# A two-helix minibinder for a tail assembly chaperone

The starting design is a 63-residue minibinder that rests two helices against a Chloroflexota tail assembly chaperone.

Target sequence, possibly a single domain: MTNQTEQTEQTPEVTPEPEPQEEPKYQIDTKAFETSGRSFEFAIYSRLSKSGKAVLDDGKIAGGFGPPAEYMKVMANICSKEPDFLLPGTPITEAVFKLLLANTNKAMTLDEIQSGLTTAWASVIYLKNLSDDVLRRMLDQENDYFIKRAIIRRRRSRSSS

Starting binder: MERLRKMLEKDQGYMRRLSRKTRRLKERIVGDGNPSEVEIERFASREFRLKTYEYYLKLVEAQ

Predicted starting complex, target first:
């Protein structure tokens, strides 16, 4: 008789969570970005529009929170409102990165991301597959932008440690 | 311009690694003959970032 009883246990798993009413949200993991040895400051600055850079080059740094936060504020208030903010030739993950920056890196659901891309590419939307499945696969894979599912909703921590 | 130069210096190591990774990916795509859509998108995004970095290097050096 094999005493290999690893499978004897049909221990029922602890029941899952009750109300999954929030969609997954995505956010740039800025700590991982900086730990990788990359400049988050450059990542934002290099994507600012000419008008946005002119505001920063004036030596007027609004906000007073340091360059990453100030650059994102410029992107949100100036660059994102320009018609060339997300060019149709932009790779999808790059475009999502810019959307997150323009949202001051507040986490965004897939629906919010999809809406932003659809609005930006309305005239060429037929050239891109922006279904939930495609976006989810691209954002859930390692993407070099450190876009990851946000793990903090702070509603109710459980024994997830 | 000084701030930009410092930002570029910080990214230099990353951009060297990215350039090597991008070259390897190109070789795999070309050599395999059957690249996936994910591989093609990853190559496009890496090329985009390399070109952006080079643009700013030239901008700083053209002062």
């Amino acid at each position: 008789m094999t005493n290999q009883t690893e499978q004897t246990e049909q221990t029922p798993e602890v029941t899952p969570e009750p109300e999954p009413q929030e969609e997954p949200k995505y956010q740039i993991d800025t700590k991982a970005f900086e730990t990788s040895g990359r400049s988050f400051e450059f990542a934002i600055y290099s994507r600012l529009s000419k008008s946005g850079k002119a505001v920063l080059d004036d030596g007027k740094i609004a906000g007073g929170f340091g360059p990453p936060a100030e650059y994102m504020k410029v992107m949100a208030n100036i660059c994102s409102k320009e018609p060339d903010f997300l060019l149709p030739g932009t790779p999808i993950t790059e475009a999502v990165f810019k959307l997150l920056l323009a949202n001051t890196n507040k986490a965004m659901t897939l629906d919010e991301i999809q809406s932003g891309l659809t609005t930006a590419w309305a005239s060429v939307i037929y050239l891109k597959n922006l279904s939930d499945d495609v976006l989810r696969r691209m954002l859930d894979q390692e993407n070099d932008y450190f876009i990851k599912r946000a793990i903090i909703r702070r509603r109710r921590s459980r024994s997830s440690s | 311009m000084e701030r930009l130069r410092k930002m570029l210096e910080k990214d230099q190591g990353y951009m060297r690694r990215l350039s090597r990774k991008t070259r390897r990916l190109k070789e795999r795509i070309v050599g395999d003959g059957n690249p996936s859509e994910v591989e093609i998108e990853r190559f496009a995004s890496r090329e985009f970032r390399l070109k952006t970095y080079e643009y700013y290097l030239k901008l700083v050096e053209a002062q």

Helix 1 lies along target R38, S39, E41 and F42. Helix 2 runs from target M138 and P91, past D144 and Y145, to F42 and K53. All structures and outcomes here are computed, not measured.

Each variant is compared with the parent sequence, the best design so far. Substitutions are always in the binder, and target residues are marked as such.

## Helix 1 and binder position 41

Binder L4 packs against target F42 and Y45, while binder E41 touches target P91 and M138 and hydrogen-bonds to the I92 backbone. Does L4R+E41K affect binding?

Prediction: It seems to, weakening it greatly. No reliable binding arrangement emerges. Both substitutions bring positive charge to largely nonpolar surfaces, so either could be responsible.

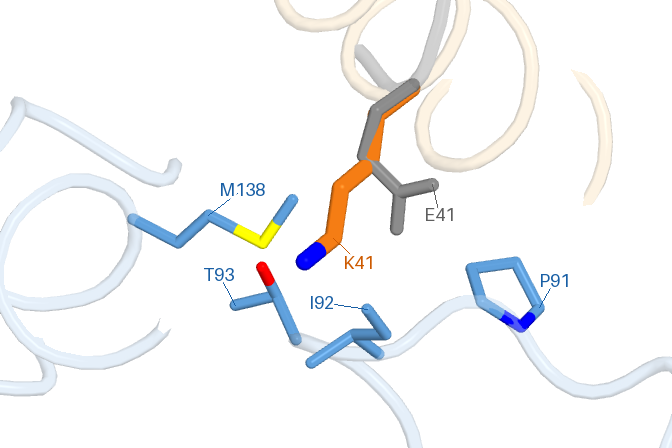
E41K overlaid on the parent pose near target P91, I92 and M138, with the old side chain gray, the new one orange and target residues blue. In every panel, a dashed line is a polar contact in that particular model; the discussion ignores those that don't recur across predictions.

Binder R3 forms a salt bridge with target E41 and a hydrogen bond with Y71; binder D11 hydrogen-bonds to the target S39 backbone. True or false: R3V+D11G raises predicted affinity?

Prediction: False; it falls sharply, and the binder's placement becomes uncertain. Neither replacement can make those side-chain bonds, and glycine may also loosen the helix.

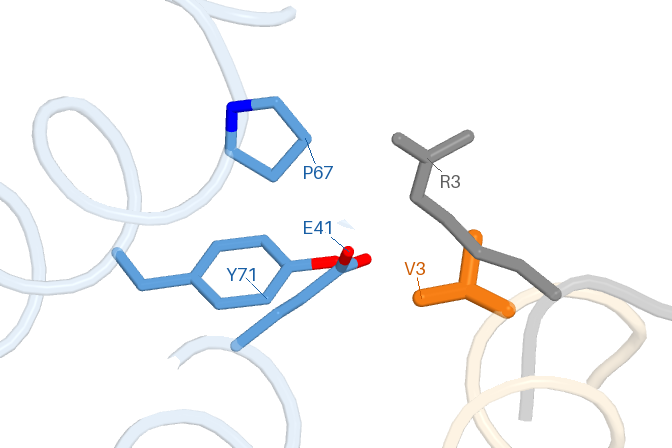
R3V overlaid on the parent pose near target E41, P67 and Y71.

## Along helix 2

Binder R46 makes a salt bridge with target D144. Would skipping R46H mean missing a better binder?

Prediction: Yes, it binds better and becomes the parent sequence. H46 only grazes target D144, but binder Y14 now packs against that residue and hydrogen-bonds to it in place of target R38. This rearrangement may outweigh the lost salt bridge.

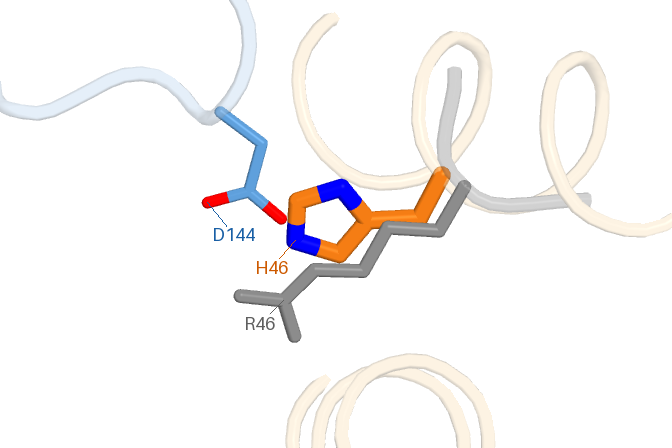
R46H beside target D144.

Binder Y56 rests on target F42, S46 and K53, hydrogen-bonding to K53 and the S46 backbone. Is Y56G a tighter or looser binder?

Prediction: Far looser, with no dependable pose. Glycine removes the whole side chain and favors helices poorly, and both effects probably matter.

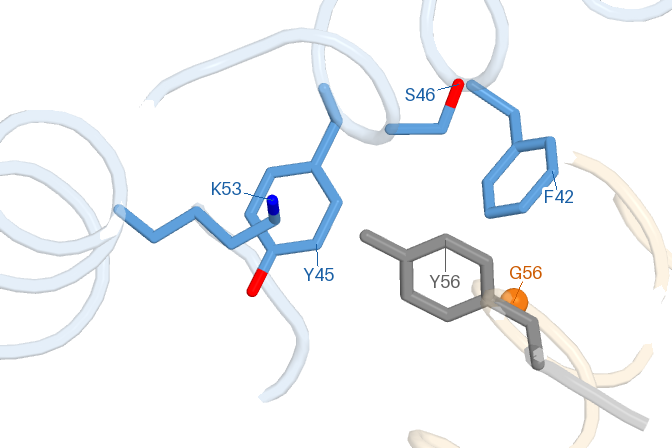
Y56G beside target F42, Y45, S46 and K53.

Binder E41 hydrogen-bonds to the target I92 backbone and packs against I92 and M138. Does E41Q help or hurt?

Prediction: Neither, so the parent stays. Glutamine keeps the same contacts, suggesting that shape and hydrogen bonding matter more here than negative charge.

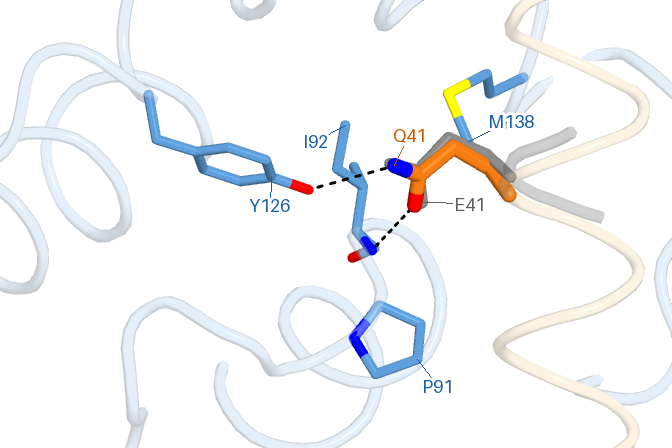
E41Q beside target P91, I92 and M138.

Binder F48 lies against target P91 and E94, and Y56 against target F42, S46 and K53. Would F48Q+Y56G compromise the binder's hold?

Prediction: Yes, it likely would. The binder shifts, Q48 retains only target E94, and G56 scarcely reaches target F42. Losing aromatic packing is a plausible cause, though the contacts do not explain why the pair suffers less than Y56G alone.

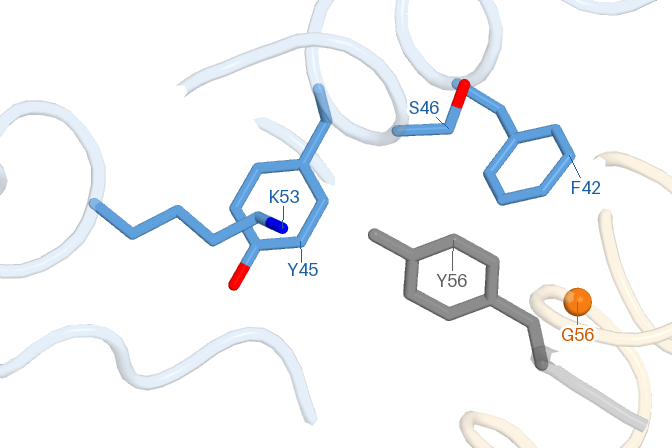
Y56G in the double variant, beside target F42, S46 and K53.

Binder L59 has no lasting contact with the target. Does L59A affect binding?

Prediction: It doesn't appear to, and the parent stays. Alanine also remains clear of the target and presumably preserves the helix.

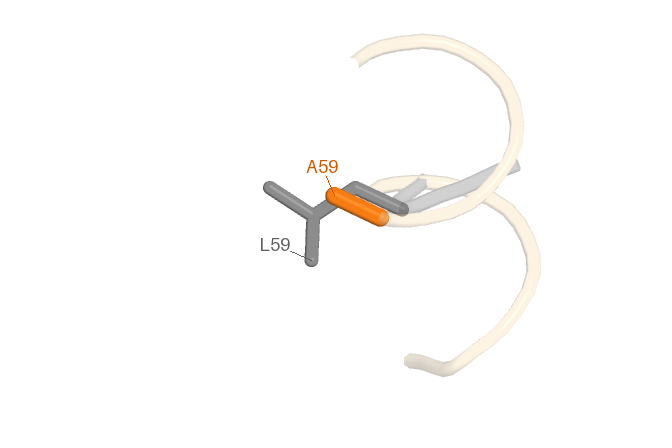
L59A, with no target residue near enough to draw.

## Helix 2 near target P91 and Y145

Binder A44 touches target P91. Binder R49 packs against target D144 and Y145, with a salt bridge to the first and a hydrogen bond to the second. True or false: A44L+R49I boosts predicted affinity?

Prediction: True, and both substitutions carry forward. L44 sits on target P91 and I49 on Y145, while binder H46 and Y14 gain hydrogen bonds to target D144 and R38, respectively. Nonpolar side chains plausibly suit the two rings, but their separate contributions are unknown.

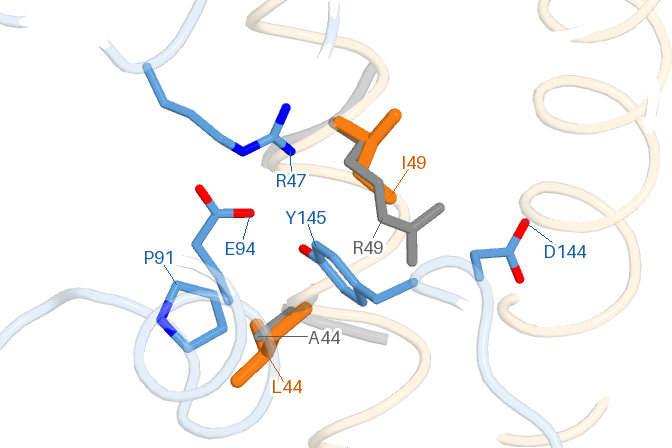
A44L+R49I beside target P91, D144 and Y145.

Binder I49 rests on target Y145, and Y56 spans target F42, S46 and K53. Would passing over I49M+Y56N mean missing a better binder?

Prediction: No, it binds about the same, so the parent stays. M49 reaches both target D144 and Y145, while N56 keeps only F42. Gains around position 49 may offset losses at 56.

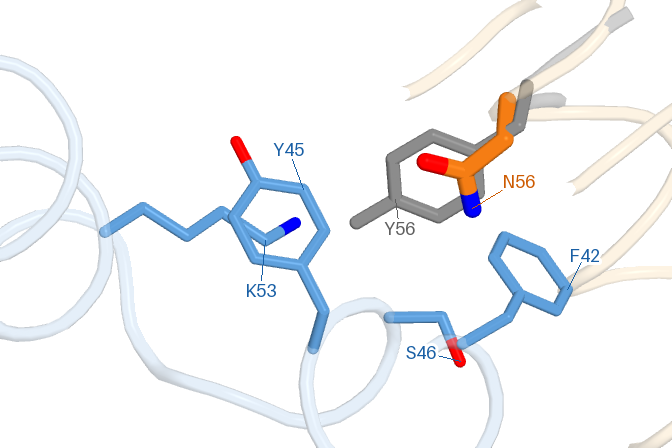
Y56N beside target F42, S46 and K53.

Binder E41 hydrogen-bonds to the target I92 backbone, and H46 to target D144. Is E41I+H46R tighter or looser than the parent?

Prediction: Much looser, without a trustworthy pose. Isoleucine's side chain cannot hydrogen-bond, which may be the problem, although this pair alone cannot separate the substitutions.

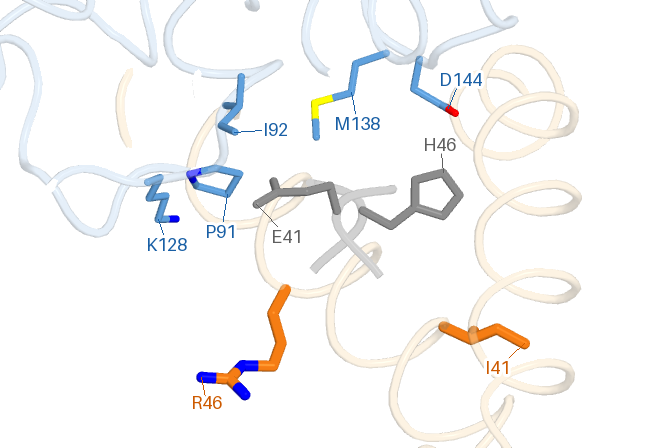
E41I+H46R overlaid on the parent pose near target I92, M138 and D144.

## Helix 1 near target E41 and F42

Binder R3 pairs with the opposite charge of target E41. Does R3Q help or hurt?

Prediction: Neither, and R3 stays. Q3 packs against target F65 instead, and binder M7 gains contact with target S39. The salt bridge looks replaceable.

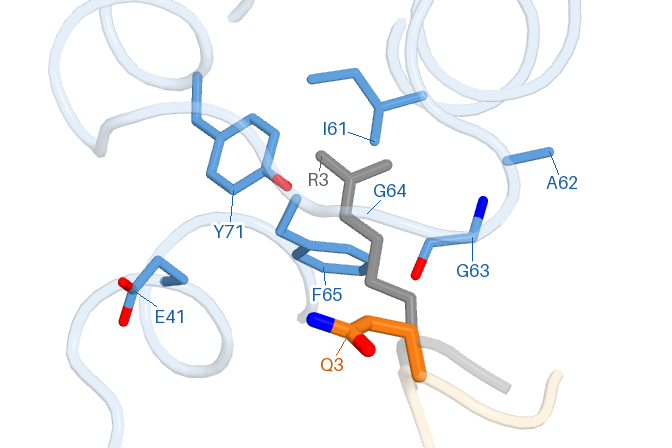
R3Q beside target E41, F65 and Y71.

Binder L8 packs against target F42; binder K10 touches target S39 and forms a salt bridge with E34. Would L8K+K10E compromise the hold?

Prediction: Yes, probably. K8 loses steady contact, and E10 merely brushes target G37. Lost nonpolar packing and a reversed charge near target E34 could each contribute.

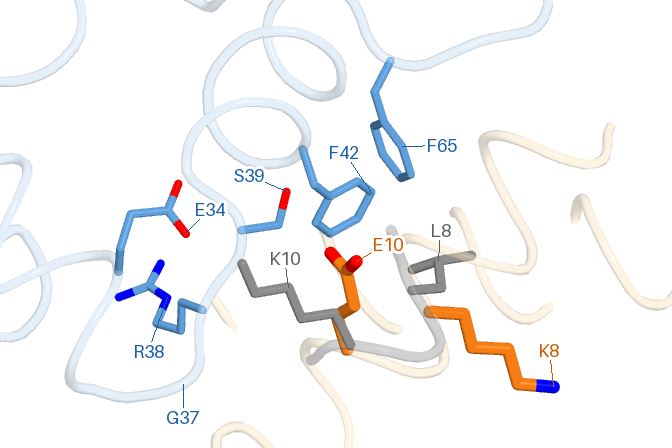
L8K+K10E beside target E34, G37, S39 and F42.

Binder L8 and Y56 both lean on target F42, with Y56 also bonding to target S46 and K53. Does L8A+Y56I affect binding?

Prediction: It seems to, and binding weakens. A8 hardly reaches target F42, while I56 packs against F42 and S46 without hydrogen bonds. The smaller side chains probably cover this patch less well.

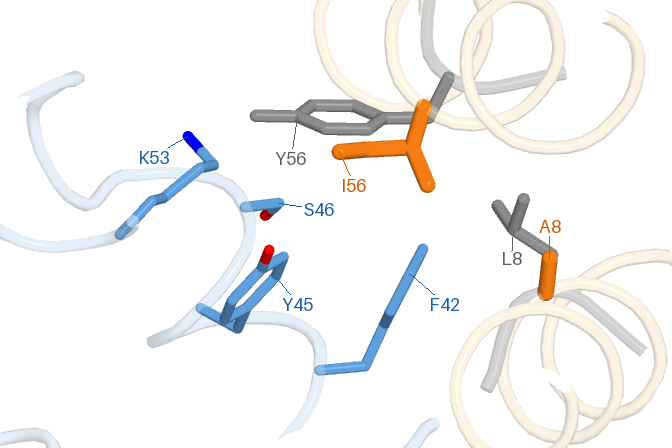
L8A+Y56I beside target F42, S46 and K53.

Binder L8 lies against the target F42 ring. True or false: L8R alone increases predicted affinity?

Prediction: False; it goes down. R8 makes no persistent contact, and binder Y56 loses its hydrogen bond to target S46. This single substitution suggests that position 8 needs nonpolar bulk.

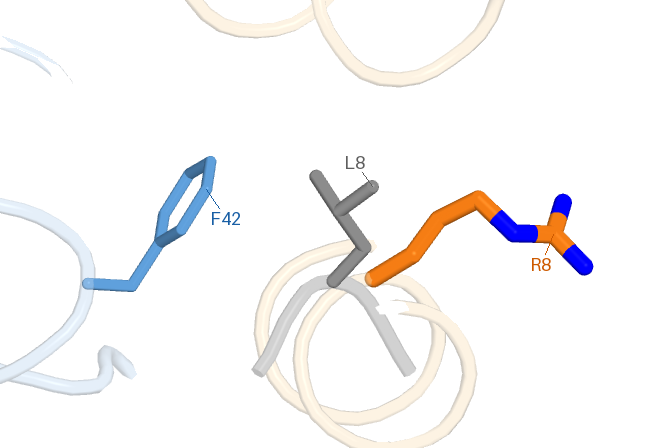
L8R beside target F42.

## The contact face of helix 2

Binder E41 bonds to the target I92 backbone, and H46 to target D144. Would omitting E41Q+H46R mean missing a better binder?

Prediction: Yes, it binds better and becomes the parent. Q41 preserves the backbone bond, R46 restores the salt bridge to target D144, and binder R42 regains a hydrogen bond to the target E142 backbone. E41I+H46R differs only at position 41, so glutamine is strongly favored over isoleucine. Since E41Q was neutral and R46H helpful earlier, this gain probably depends on the surrounding sequence.

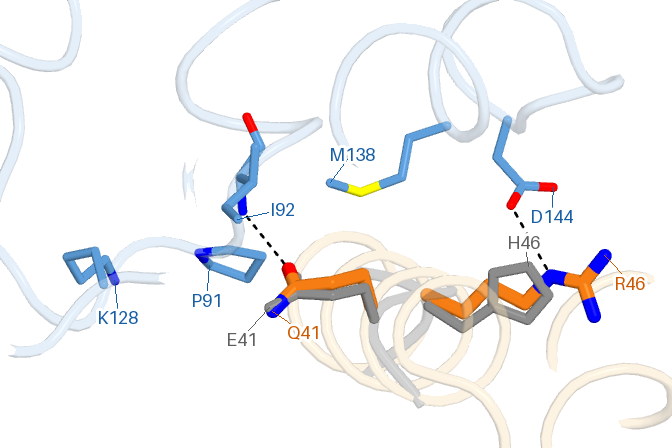
E41Q+H46R beside target I92, M138 and D144.

Binder L8 contacts target F42, and I49 contacts target Y145. Is L8A+I49R tighter or looser?

Prediction: Far looser, and no convincing pose is found. Giving up nonpolar packing on both aromatic residues together may be too costly.

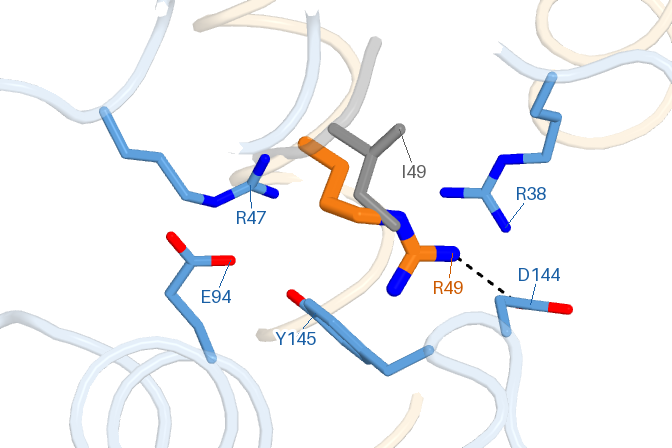
I49R beside target R38, D144 and Y145.

Binder I49 sits on target Y145, and Y53 on target F42. Does I49L+Y53E help or hurt?

Prediction: It hurts badly. L49 keeps target Y145, but E53 forms a salt bridge with target R38, the pose shifts, and binder L4 and L8 leave target F42. Disruption around F42 is the likelier cause, though neither substitution is tested alone.

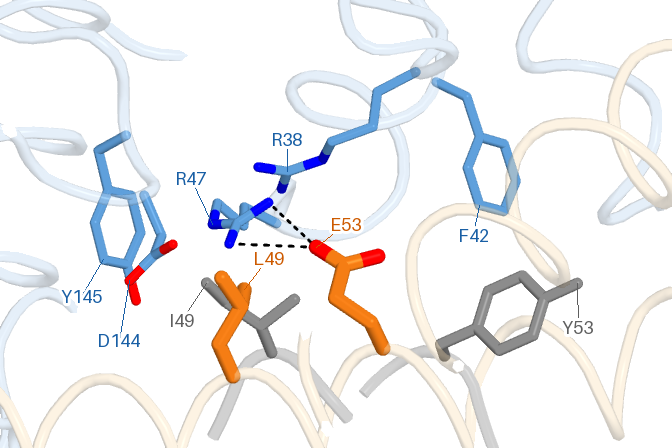
I49L+Y53E beside target R38, F42 and Y145.

## The edges of helix 1

Binder L18 makes only glancing contact with target D144. Would L18D compromise the hold?

Prediction: Yes, severely. D18 puts a negative charge near target D144, and binder R3 and K10 lose their salt bridges. Repulsion may unsettle helix 1.

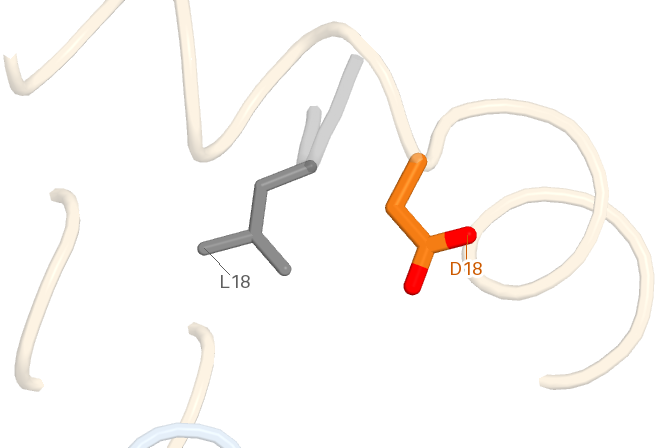
L18D, with the parent overlaid on the new pose and no target residue close enough to draw.

Binder E2 has no stable target contact. Does E2K affect binding?

Prediction: Apparently not, so the parent stays. K2 makes no stable contact either, which probably explains why reversing the charge matters little.

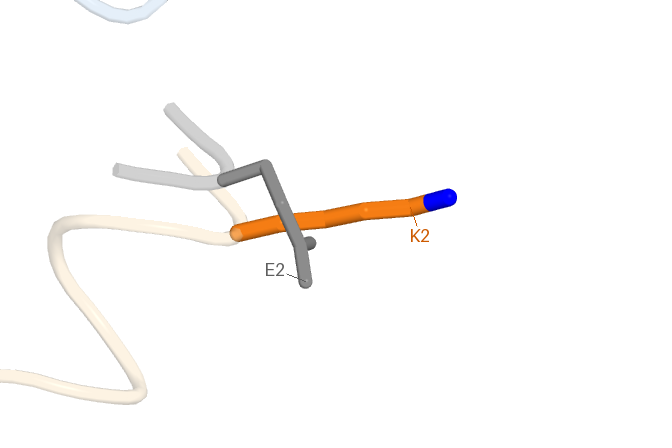
E2K, with no target residue within drawing range.

## What this target wants

The best design carries E41Q+A44L+R49I, with position 46 back to arginine. It is predicted to bind far better than the start, through a confidently modelled interface.

Final binder: MERLRKMLEKDQGYMRRLSRKTRRLKERIVGDGNPSEVEIQRFLSREFILKTYEYYLKLVEAQ

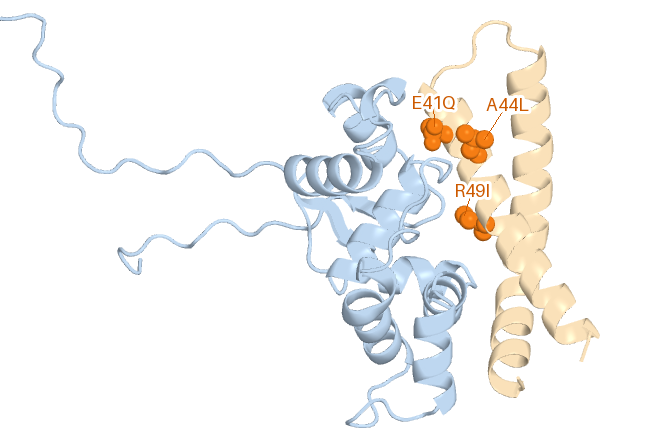
The final complex, with the target pale blue, the binder pale orange and side chains that differ from the start as orange spheres.

The predictions favor covering target F42 with large nonpolar or aromatic side chains, supplied by binder L4, M7, L8, Y53 and Y56. Position 56 accepts asparagine alongside I49M, but glycine fares poorly. They also favor nonpolar packing by binder L44 and F48 on target P91, and by I49 on target Y145.

Binder position 41 suits glutamine or glutamate, which can hydrogen-bond to the target I92 backbone. Position 46, facing target D144, suits arginine or histidine depending on context. The favored design also keeps binder K10, D11 and Y14 as polar partners for target E34, S39 and R38. Positions 2 and 59 tolerate the substitutions tried, and position 3 accepts glutamine.

The predictions argue against charged side chains on the target F42 patch, isoleucine or probably lysine at binder position 41, and negative charge at binder position 18, near target D144.